Designing a minibinder against a redox-active protein from Eubacteriales

The target is a redox-active protein with a C_GCAxxG_C_C motif, from Eubacteriales. Its sequence, which may be one domain of the protein, is: MIDYETIARGNHRSGMNCAMAVYDALGMNNPNKTAAPRPRENGGMCGAVLAAEQTIRELGGTDEDIAEFERRFIEKHKYLKCGELRGFLSGKCNDYVGTAAAIVGQMGIIE

The starting binder has 63 residues and three helices: SYQRLVNRVIAILRSGLPPAVKIRRYEALIAEAEREARRKKDGKYWDLVNDLDILIDDLEAQQ

Predicted starting complex, target first:
Amino acid sequence: MIDYETIARGNHRSGMNCAMAVYDALGMNNPNKTAAPRPRENGGMCGAVLAAEQTIRELGGTDEDIAEFERRFIEKHKYLKCGELRGFLSGKCNDYVGTAAAIVGQMGIIE
Amino acid sequence: SYQRLVNRVIAILRSGLPPAVKIRRYEALIAEAEREARRKKDGKYWDLVNDLDILIDDLEAQQ
């Protein structure tokens, strides 16, 4: 079983933004890989959540799959938006990156 | 360094500067943090970019 969480956390630590870290870990081709999503431009959404949800869609996931992803993410971190997740200035996004990749990997929609 | 950038954010946050001035300074720090994220290959600078973006959003909502 591929440990998507460890891969995504490592990607982020190595300098990838949150969205890229998740996309890369899940093996997705993101044509906008170089741009970091900004909360102001995405309704306040965490970049890791955005990347996970887009991955689910690209793999043929339904609205029900998105809702299940969000339920699991909220169960762990309580919120979906950066302002509400409110990482300390020192690195909570790595945890969100790890969780997002882990949930998608556990949903059984990859390969 | 990362801590130096964090200290500069905190100084702006606690300052009595007008919101528009704070926004411009936060935007400059975003640019600096992005450069450090790419150069140092360290994701905590991306976390700082996100924190700064939210600080700007809060100030723009107050204007």

The site combines helix and loop residues from three stretches of the target: His12 to Asn17, Thr34 to Gly44, and Cys82 to Asn94. The starting binder cannot be placed on it reliably. All structures and binding effects here are computed, and only experiments could confirm them.

Step 1. Following Asp47Glu and Asn50Leu, the binder is predicted to bind more tightly than the starting design. A defined complex emerges, with both helix 3 residues in the interface. Glu47 forms a salt bridge and a backbone hydrogen bond with target Arg86, lies against Gly91 and Cys93, and hydrogen bonds to the Cys93 backbone. Leu50 rests on target Pro39, Cys82 and Arg86. Longer reach and added nonpolar surface may both help, and the pair is carried forward.

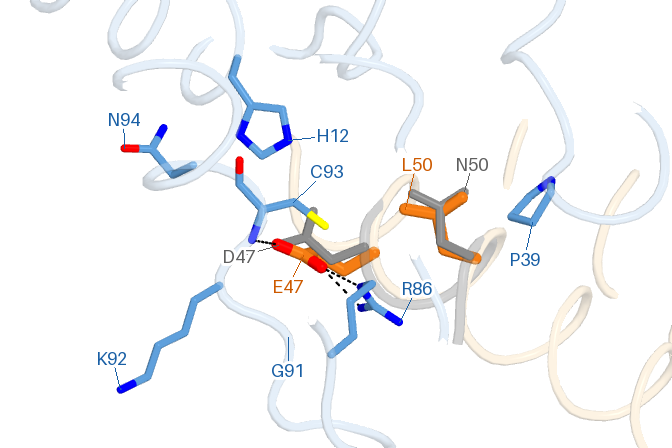
Asp47Glu and Asn50Leu, with old side chains gray, new ones orange, and target residues including Pro39, Arg86 and Cys93 blue. Dashes in these pictures mark polar contacts in a single prediction; some don't hold up in repeat predictions, and the text doesn't count them.

Step 2. If Asp51Val is made, binding is likely to be much poorer. Asp51, on helix 3, pairs with target Arg86, touches Phe88 and Leu89, and hydrogen bonds to the Leu89 backbone. Valine can make neither polar interaction, which may explain why no reliable complex is predicted. Asp51 stays.

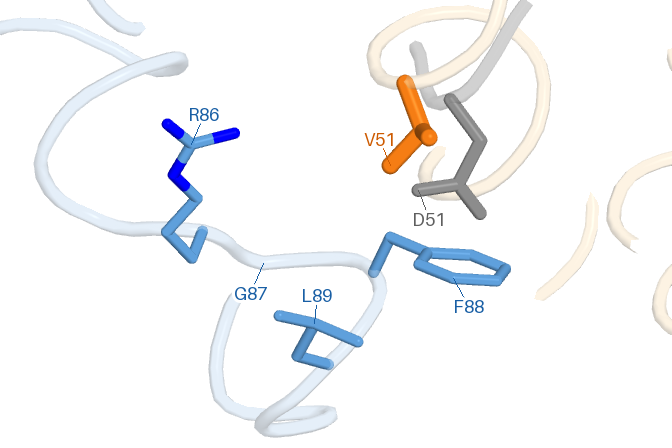
Asp51Val beside target Arg86, Phe88 and Leu89.

Step 3. Leu48Lys with Leu50Tyr is likely a major setback. On helix 3, Leu48 only grazes target Leu89, whereas Leu50 sits among target Pro39, Cys82 and Arg86. Tyrosine may be too bulky there, but the variant has no dependable placement and the lysine could also be responsible. Both are dropped.

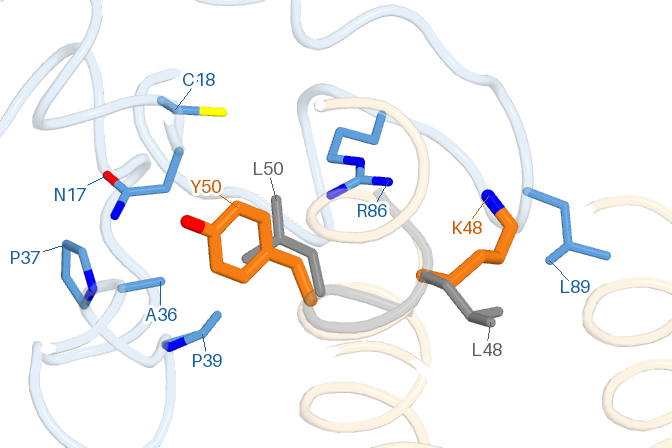
Leu48Lys and Leu50Tyr with target Pro39, Arg86 and Leu89.

Step 4. In the event of Asp57Met, affinity will probably increase. Asp57, late in helix 3, contacts only target Arg40, while methionine covers Pro39 too. The added nonpolar contact seems to outweigh the loss of salt bridges from binder Glu34 to target Arg38 and from binder Asp53 to target Arg40. Met57 joins the running best.

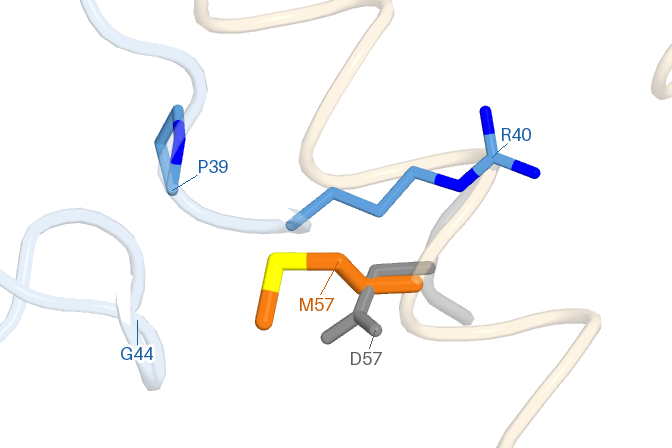
Asp57Met near target Pro39, Arg40 and Gly44.

Step 5. Under Lys41Leu and Asp51Leu, predicted affinity goes down sharply. Binder position 41, in a loop, stays at the fringe of the site. Leu51 still touches target Phe88 and Leu89 but loses the Arg86 salt bridge and the backbone hydrogen bond. This echoes step 2, although the changes are not separated here. Neither is kept.

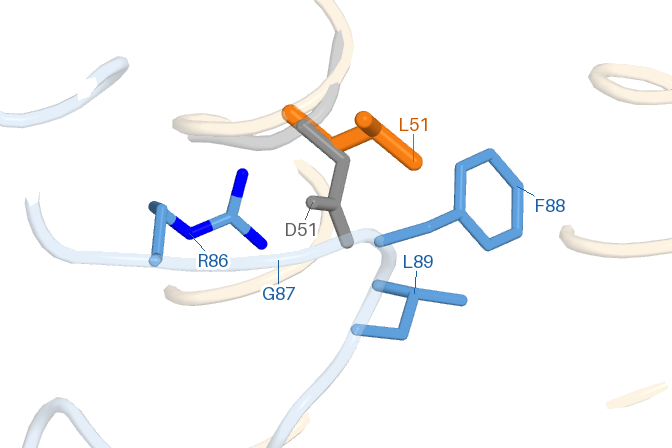
Asp51Leu beside target Arg86, Phe88 and Leu89.

Step 6. The variant with Glu47Gly and Asp51Leu is predicted to show far weaker binding than the running best. Both carboxylates that engage target Arg86 disappear, along with their hydrogen bonds to the target backbone, and glycine may also loosen helix 3. No convincing complex remains, and the variant is discarded.

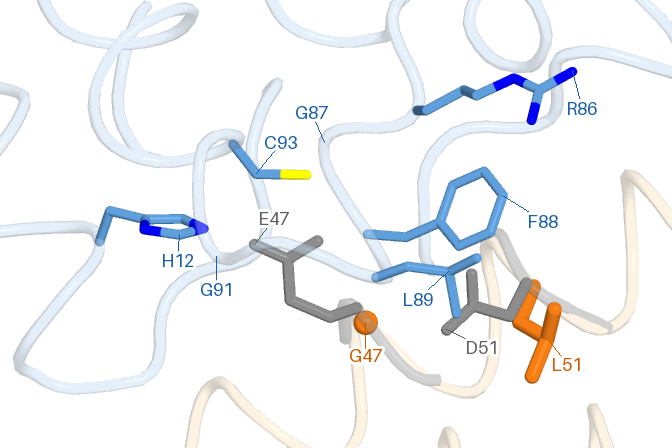
Glu47Gly and Asp51Leu with target Arg86, Leu89 and Cys93.

Step 7. Following Ala20Ser and Gln62Met, the binder is expected to bind about as tightly as the running best. Position 20 on helix 2 and position 62 on helix 3 make no lasting target contact before or after, which probably explains their tolerance. The running best is unchanged.

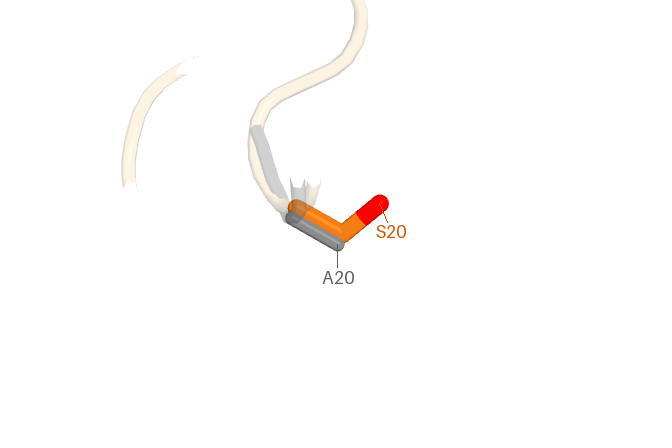
Ala20Ser, with no target residue close enough to draw.

Step 8. If Asp53Leu and Met57Val are made, binding is likely to be much poorer. Asp53, on helix 3, lies along target Arg38, Pro39 and Arg40, pairing with Arg38 and hydrogen bonding to the Arg40 backbone. Leucine cannot supply those polar links, and valine lacks methionine's reach toward target Pro39 and Arg40. Either could explain why the binder loses its defined position, and both are rejected.

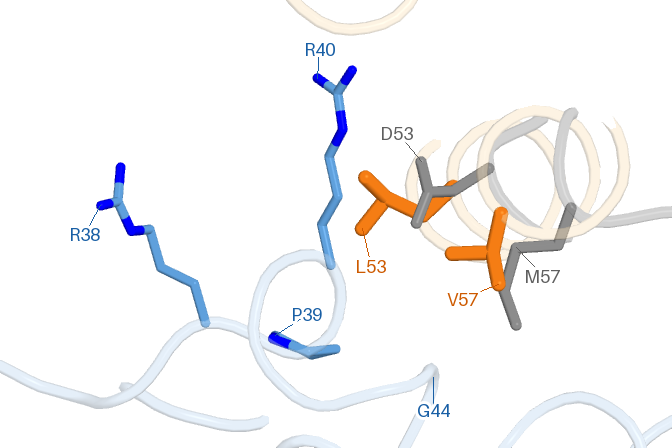
Asp53Leu and Met57Val with target Arg38, Pro39 and Arg40.

Step 9. Lys41Arg is likely a wash. The loop lysine only brushes target Arg13, Ser14 and Gly15, and arginine brushes the last two. Exchanging one positive side chain for another at this margin seems to matter little, so Lys41 stays.

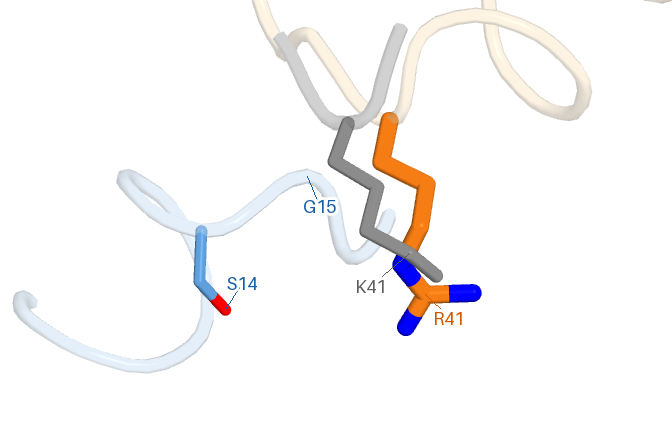
Lys41Arg near target Ser14 and Gly15.

Step 10. In the event of Val9Ile and Ile10Asn, affinity will probably decrease. On helix 1, position 9 keeps its contact with target Phe88, while position 10 remains marginal. The contacts do not explain the decline, though asparagine might weaken the binder's own helix or packing. The pair is set aside.

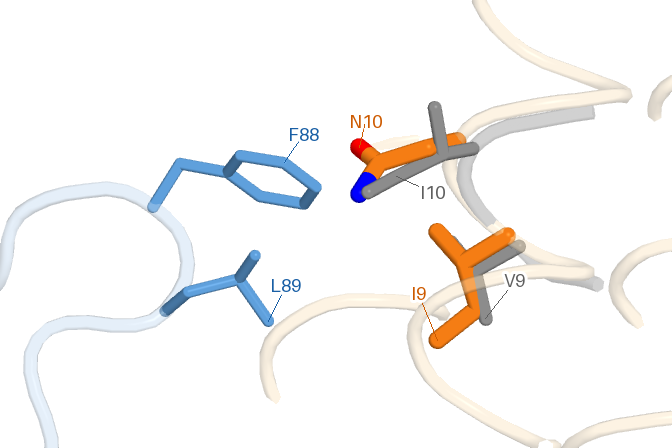
Val9Ile and Ile10Asn near target Phe88 and Leu89.

Step 11. Under Ile23Trp and Asp53Leu, computed affinity falls steeply. Ile23, on helix 2, scarcely reaches target Arg40, whereas Asp53 holds target Arg38 and the Arg40 backbone. As in step 8, a variant carrying Leu53 cannot be placed reliably, but the bulky tryptophan may contribute. Neither is retained.

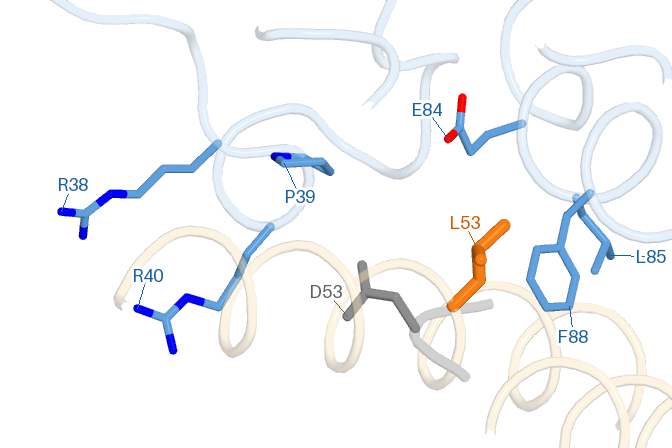
Asp53Leu with target residues including Arg38, Pro39 and Arg40.

Step 12. The Asp51Gly variant is predicted to bind far more weakly than the running best. Without a side chain, position 51 hardly meets target Arg86 and Phe88, and its salt bridge and hydrogen bond vanish. Binder Glu47 also loses its bond to the target Cys93 backbone. Since glycine adds no bulk, crowding alone is unlikely to explain this position's sensitivity. Asp51 is retained.

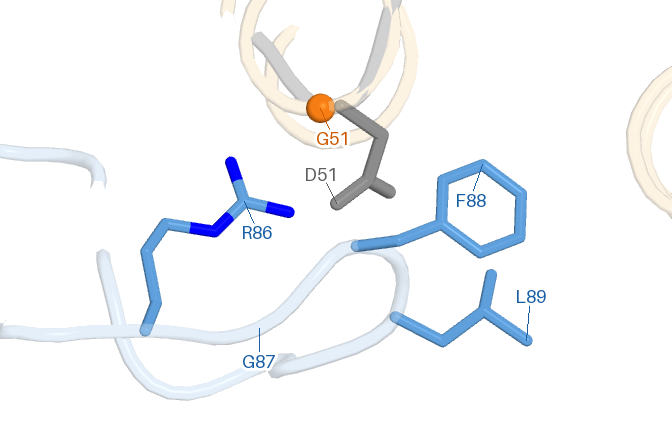
Asp51Gly beside target Arg86, Phe88 and Leu89.

Step 13. Following Ile54Phe, the binder is expected to bind less tightly. Ile54, on helix 3, sits against target Cys82 and Gly83. Phenylalanine keeps these contacts and adds Pro39, and binder Asp53 regains its salt bridge to target Arg40, but binder Val9 leaves target Phe88. The larger ring may shift how the binder sits, so Ile54 stays.

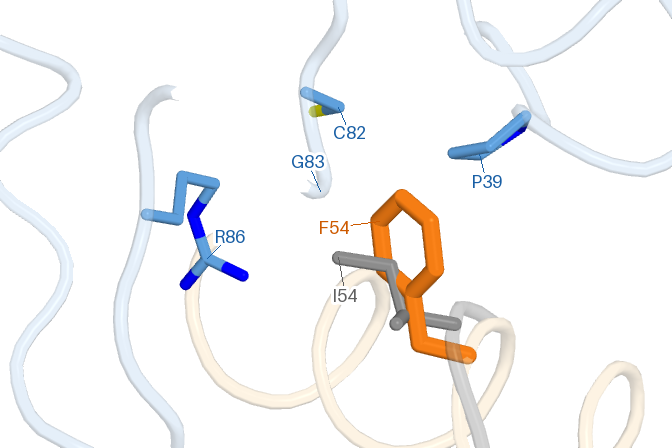
Ile54Phe with target Pro39, Cys82, Gly83 and Arg86.

Step 14. If Asp51Tyr is made, binding is likely to be much poorer. Tyrosine can hydrogen bond but offers target Arg86 no negative charge, and the complex becomes uncertain. Small, branched and aromatic replacements have all fared badly, suggesting that the carboxylate itself matters. The change is dropped.

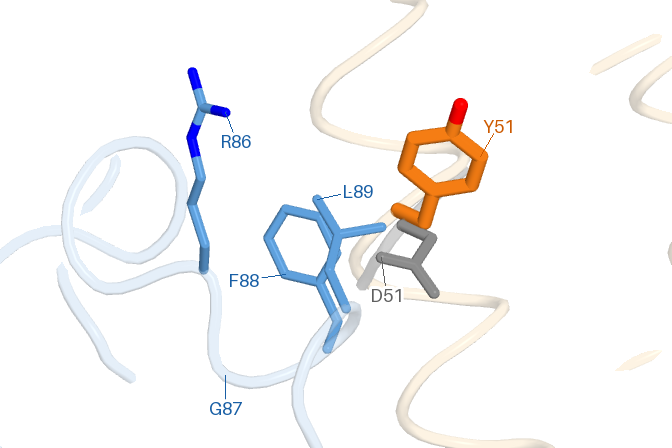
Asp51Tyr beside target Arg86, Phe88 and Leu89.

Step 15. Arg38Met with Lys41Ala is likely to make little difference. The binder's Arg38, on helix 2, gives up a faint contact with target Thr34, while Ala41 skims target Arg13 to Gly15 as lysine did. Neither positive charge appears essential, and the running best stands.

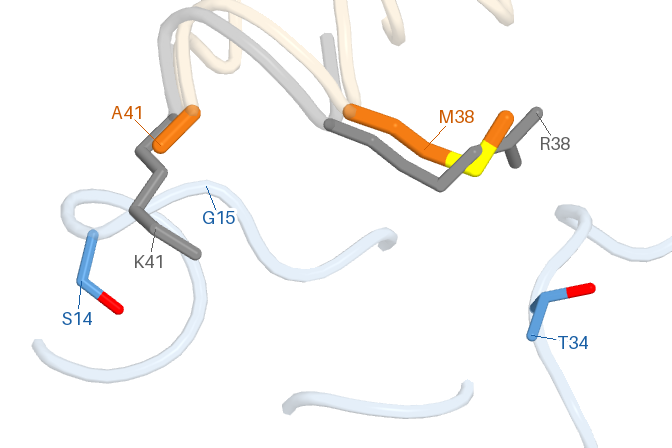
Arg38Met and Lys41Ala near target Ser14, Gly15 and Thr34.

Step 16. In the event of Lys41Ala and Leu50Phe, affinity will probably decrease greatly. Phe50 keeps target Pro39 but trades Cys82 and Arg86 for Cys18 and Ala36, and binder Glu47 moves its hydrogen bond from the backbone of target Cys93 to that of Gly91. Because Ala41 is tolerated in step 15, a poorly fitting ring is the likelier cause, though it is not tested alone. Both are discarded.

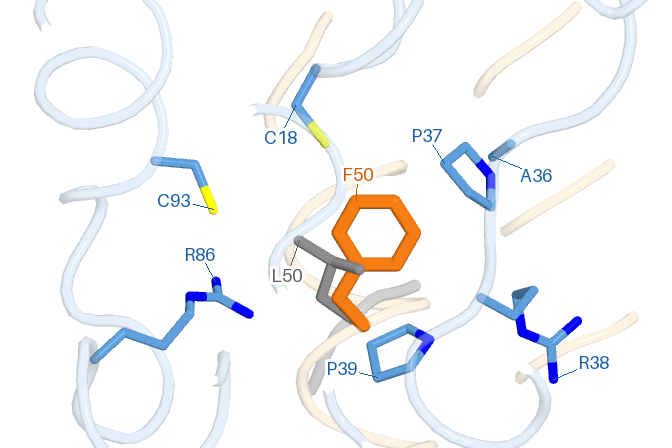
Leu50Phe with target Cys18, Ala36, Pro39 and Arg86.

Step 17. Under Glu27Gln and Trp46Ile, modelled affinity drops sharply. On helix 2, neutral Gln27 loses the salt bridge to target Arg40. On helix 3, Trp46 hydrogen bonds to the target Gly15 backbone and lies against Asn17 and Ala36, whereas isoleucine, smaller and without a side-chain donor, keeps only Asn17. Either loss could be costly, and neither change is kept.

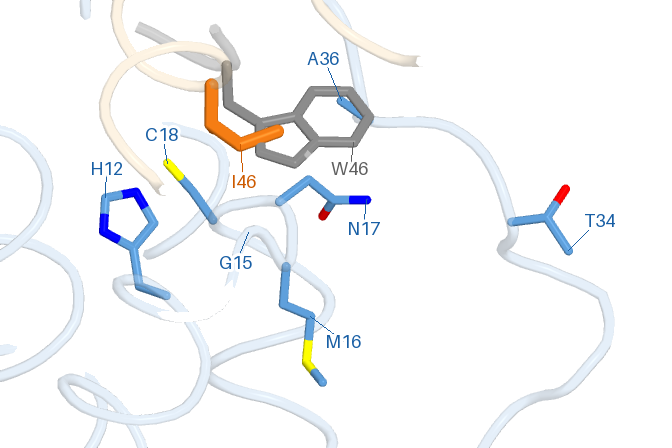
Trp46Ile with target Gly15, Asn17 and Ala36.

Step 18. The variant with Glu47Asp and Ile54Tyr is expected to show much weaker binding than the running best. Aspartate keeps the charge but may be too short to engage both target Arg86 and Cys93, while tyrosine may crowd target Cys82 and Gly83. With no trustworthy complex, these explanations remain conjecture. The pair is rejected.

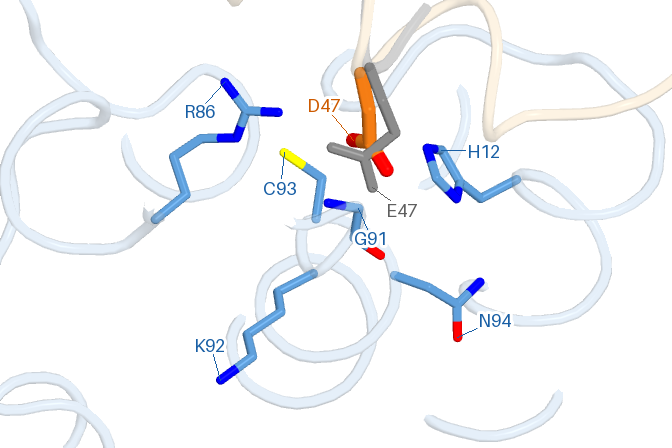
Glu47Asp with target Arg86, Gly91 and Cys93.

Step 19. Following Tyr2Phe and Gly43Pro, the binder is predicted to bind far more tightly. Position 2, on helix 1, only grazes target Leu89 either way. At the start of helix 3, Pro43 settles against target His12 and Arg13, which glycine hardly reaches. Proline suits a helix's first turn and may stiffen it, though the two changes cannot be credited separately. Binder Leu13 and Leu55 leave target Phe88, and Asp51 loses its packing against target Leu89 while keeping the hydrogen bond. Both changes are adopted.

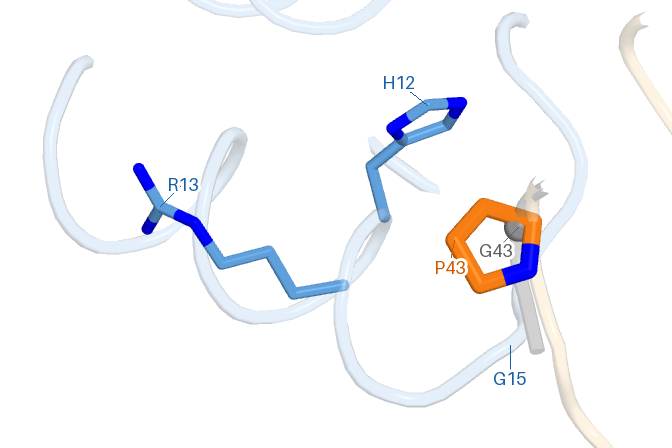
Gly43Pro beside target His12, Arg13 and Gly15.

The best design overall carries Tyr2Phe, Gly43Pro, Asp47Glu, Asn50Leu and Asp57Met. It has a confidently modelled interface and is predicted to bind far better than the start. Its sequence is: SFQRLVNRVIAILRSGLPPAVKIRRYEALIAEAEREARRKKDPKYWELVLDLDILIMDLEAQQ

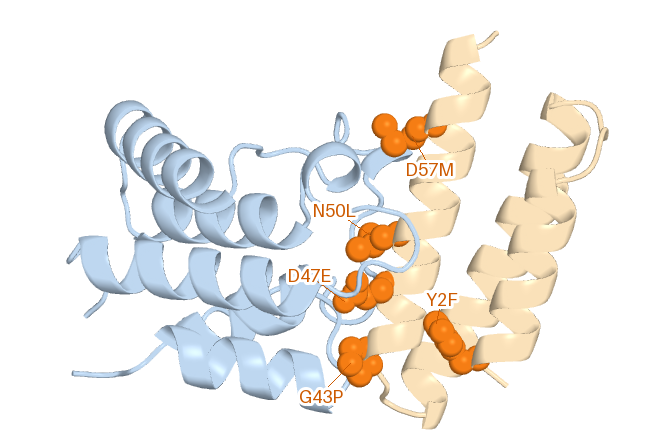
The final complex, with the target pale blue, the binder pale orange, and side chains that differ from the start as orange spheres.

Against this target, the predictions favor an interface built on helix 3, with acidic side chains meeting the target's arginines and backbone. Binder Glu47 and Asp51 share target Arg86, Asp53 meets target Arg38, and Glu27 and Glu60 meet target Arg40. The case for Asp51 is firmest because it rests on single changes. Glu27, Glu47 and Asp53 are tested only in pairs, and Glu60 not at all.

Among these charges, the predictions favor nonaromatic hydrophobic side chains: Leu50, Ile54 and Met57 over the patch formed by target Pro39, Cys82 and Gly83. Near target His12 to Asn17, they favor Pro43, introduced together with Phe2, and Trp46, whose ring both packs and donates a hydrogen bond. They argue against removing the interface carboxylates or placing aromatic rings at binder positions 50 and 54, while the changes tried at binder positions 20, 38, 41 and 62 offer no predicted gain.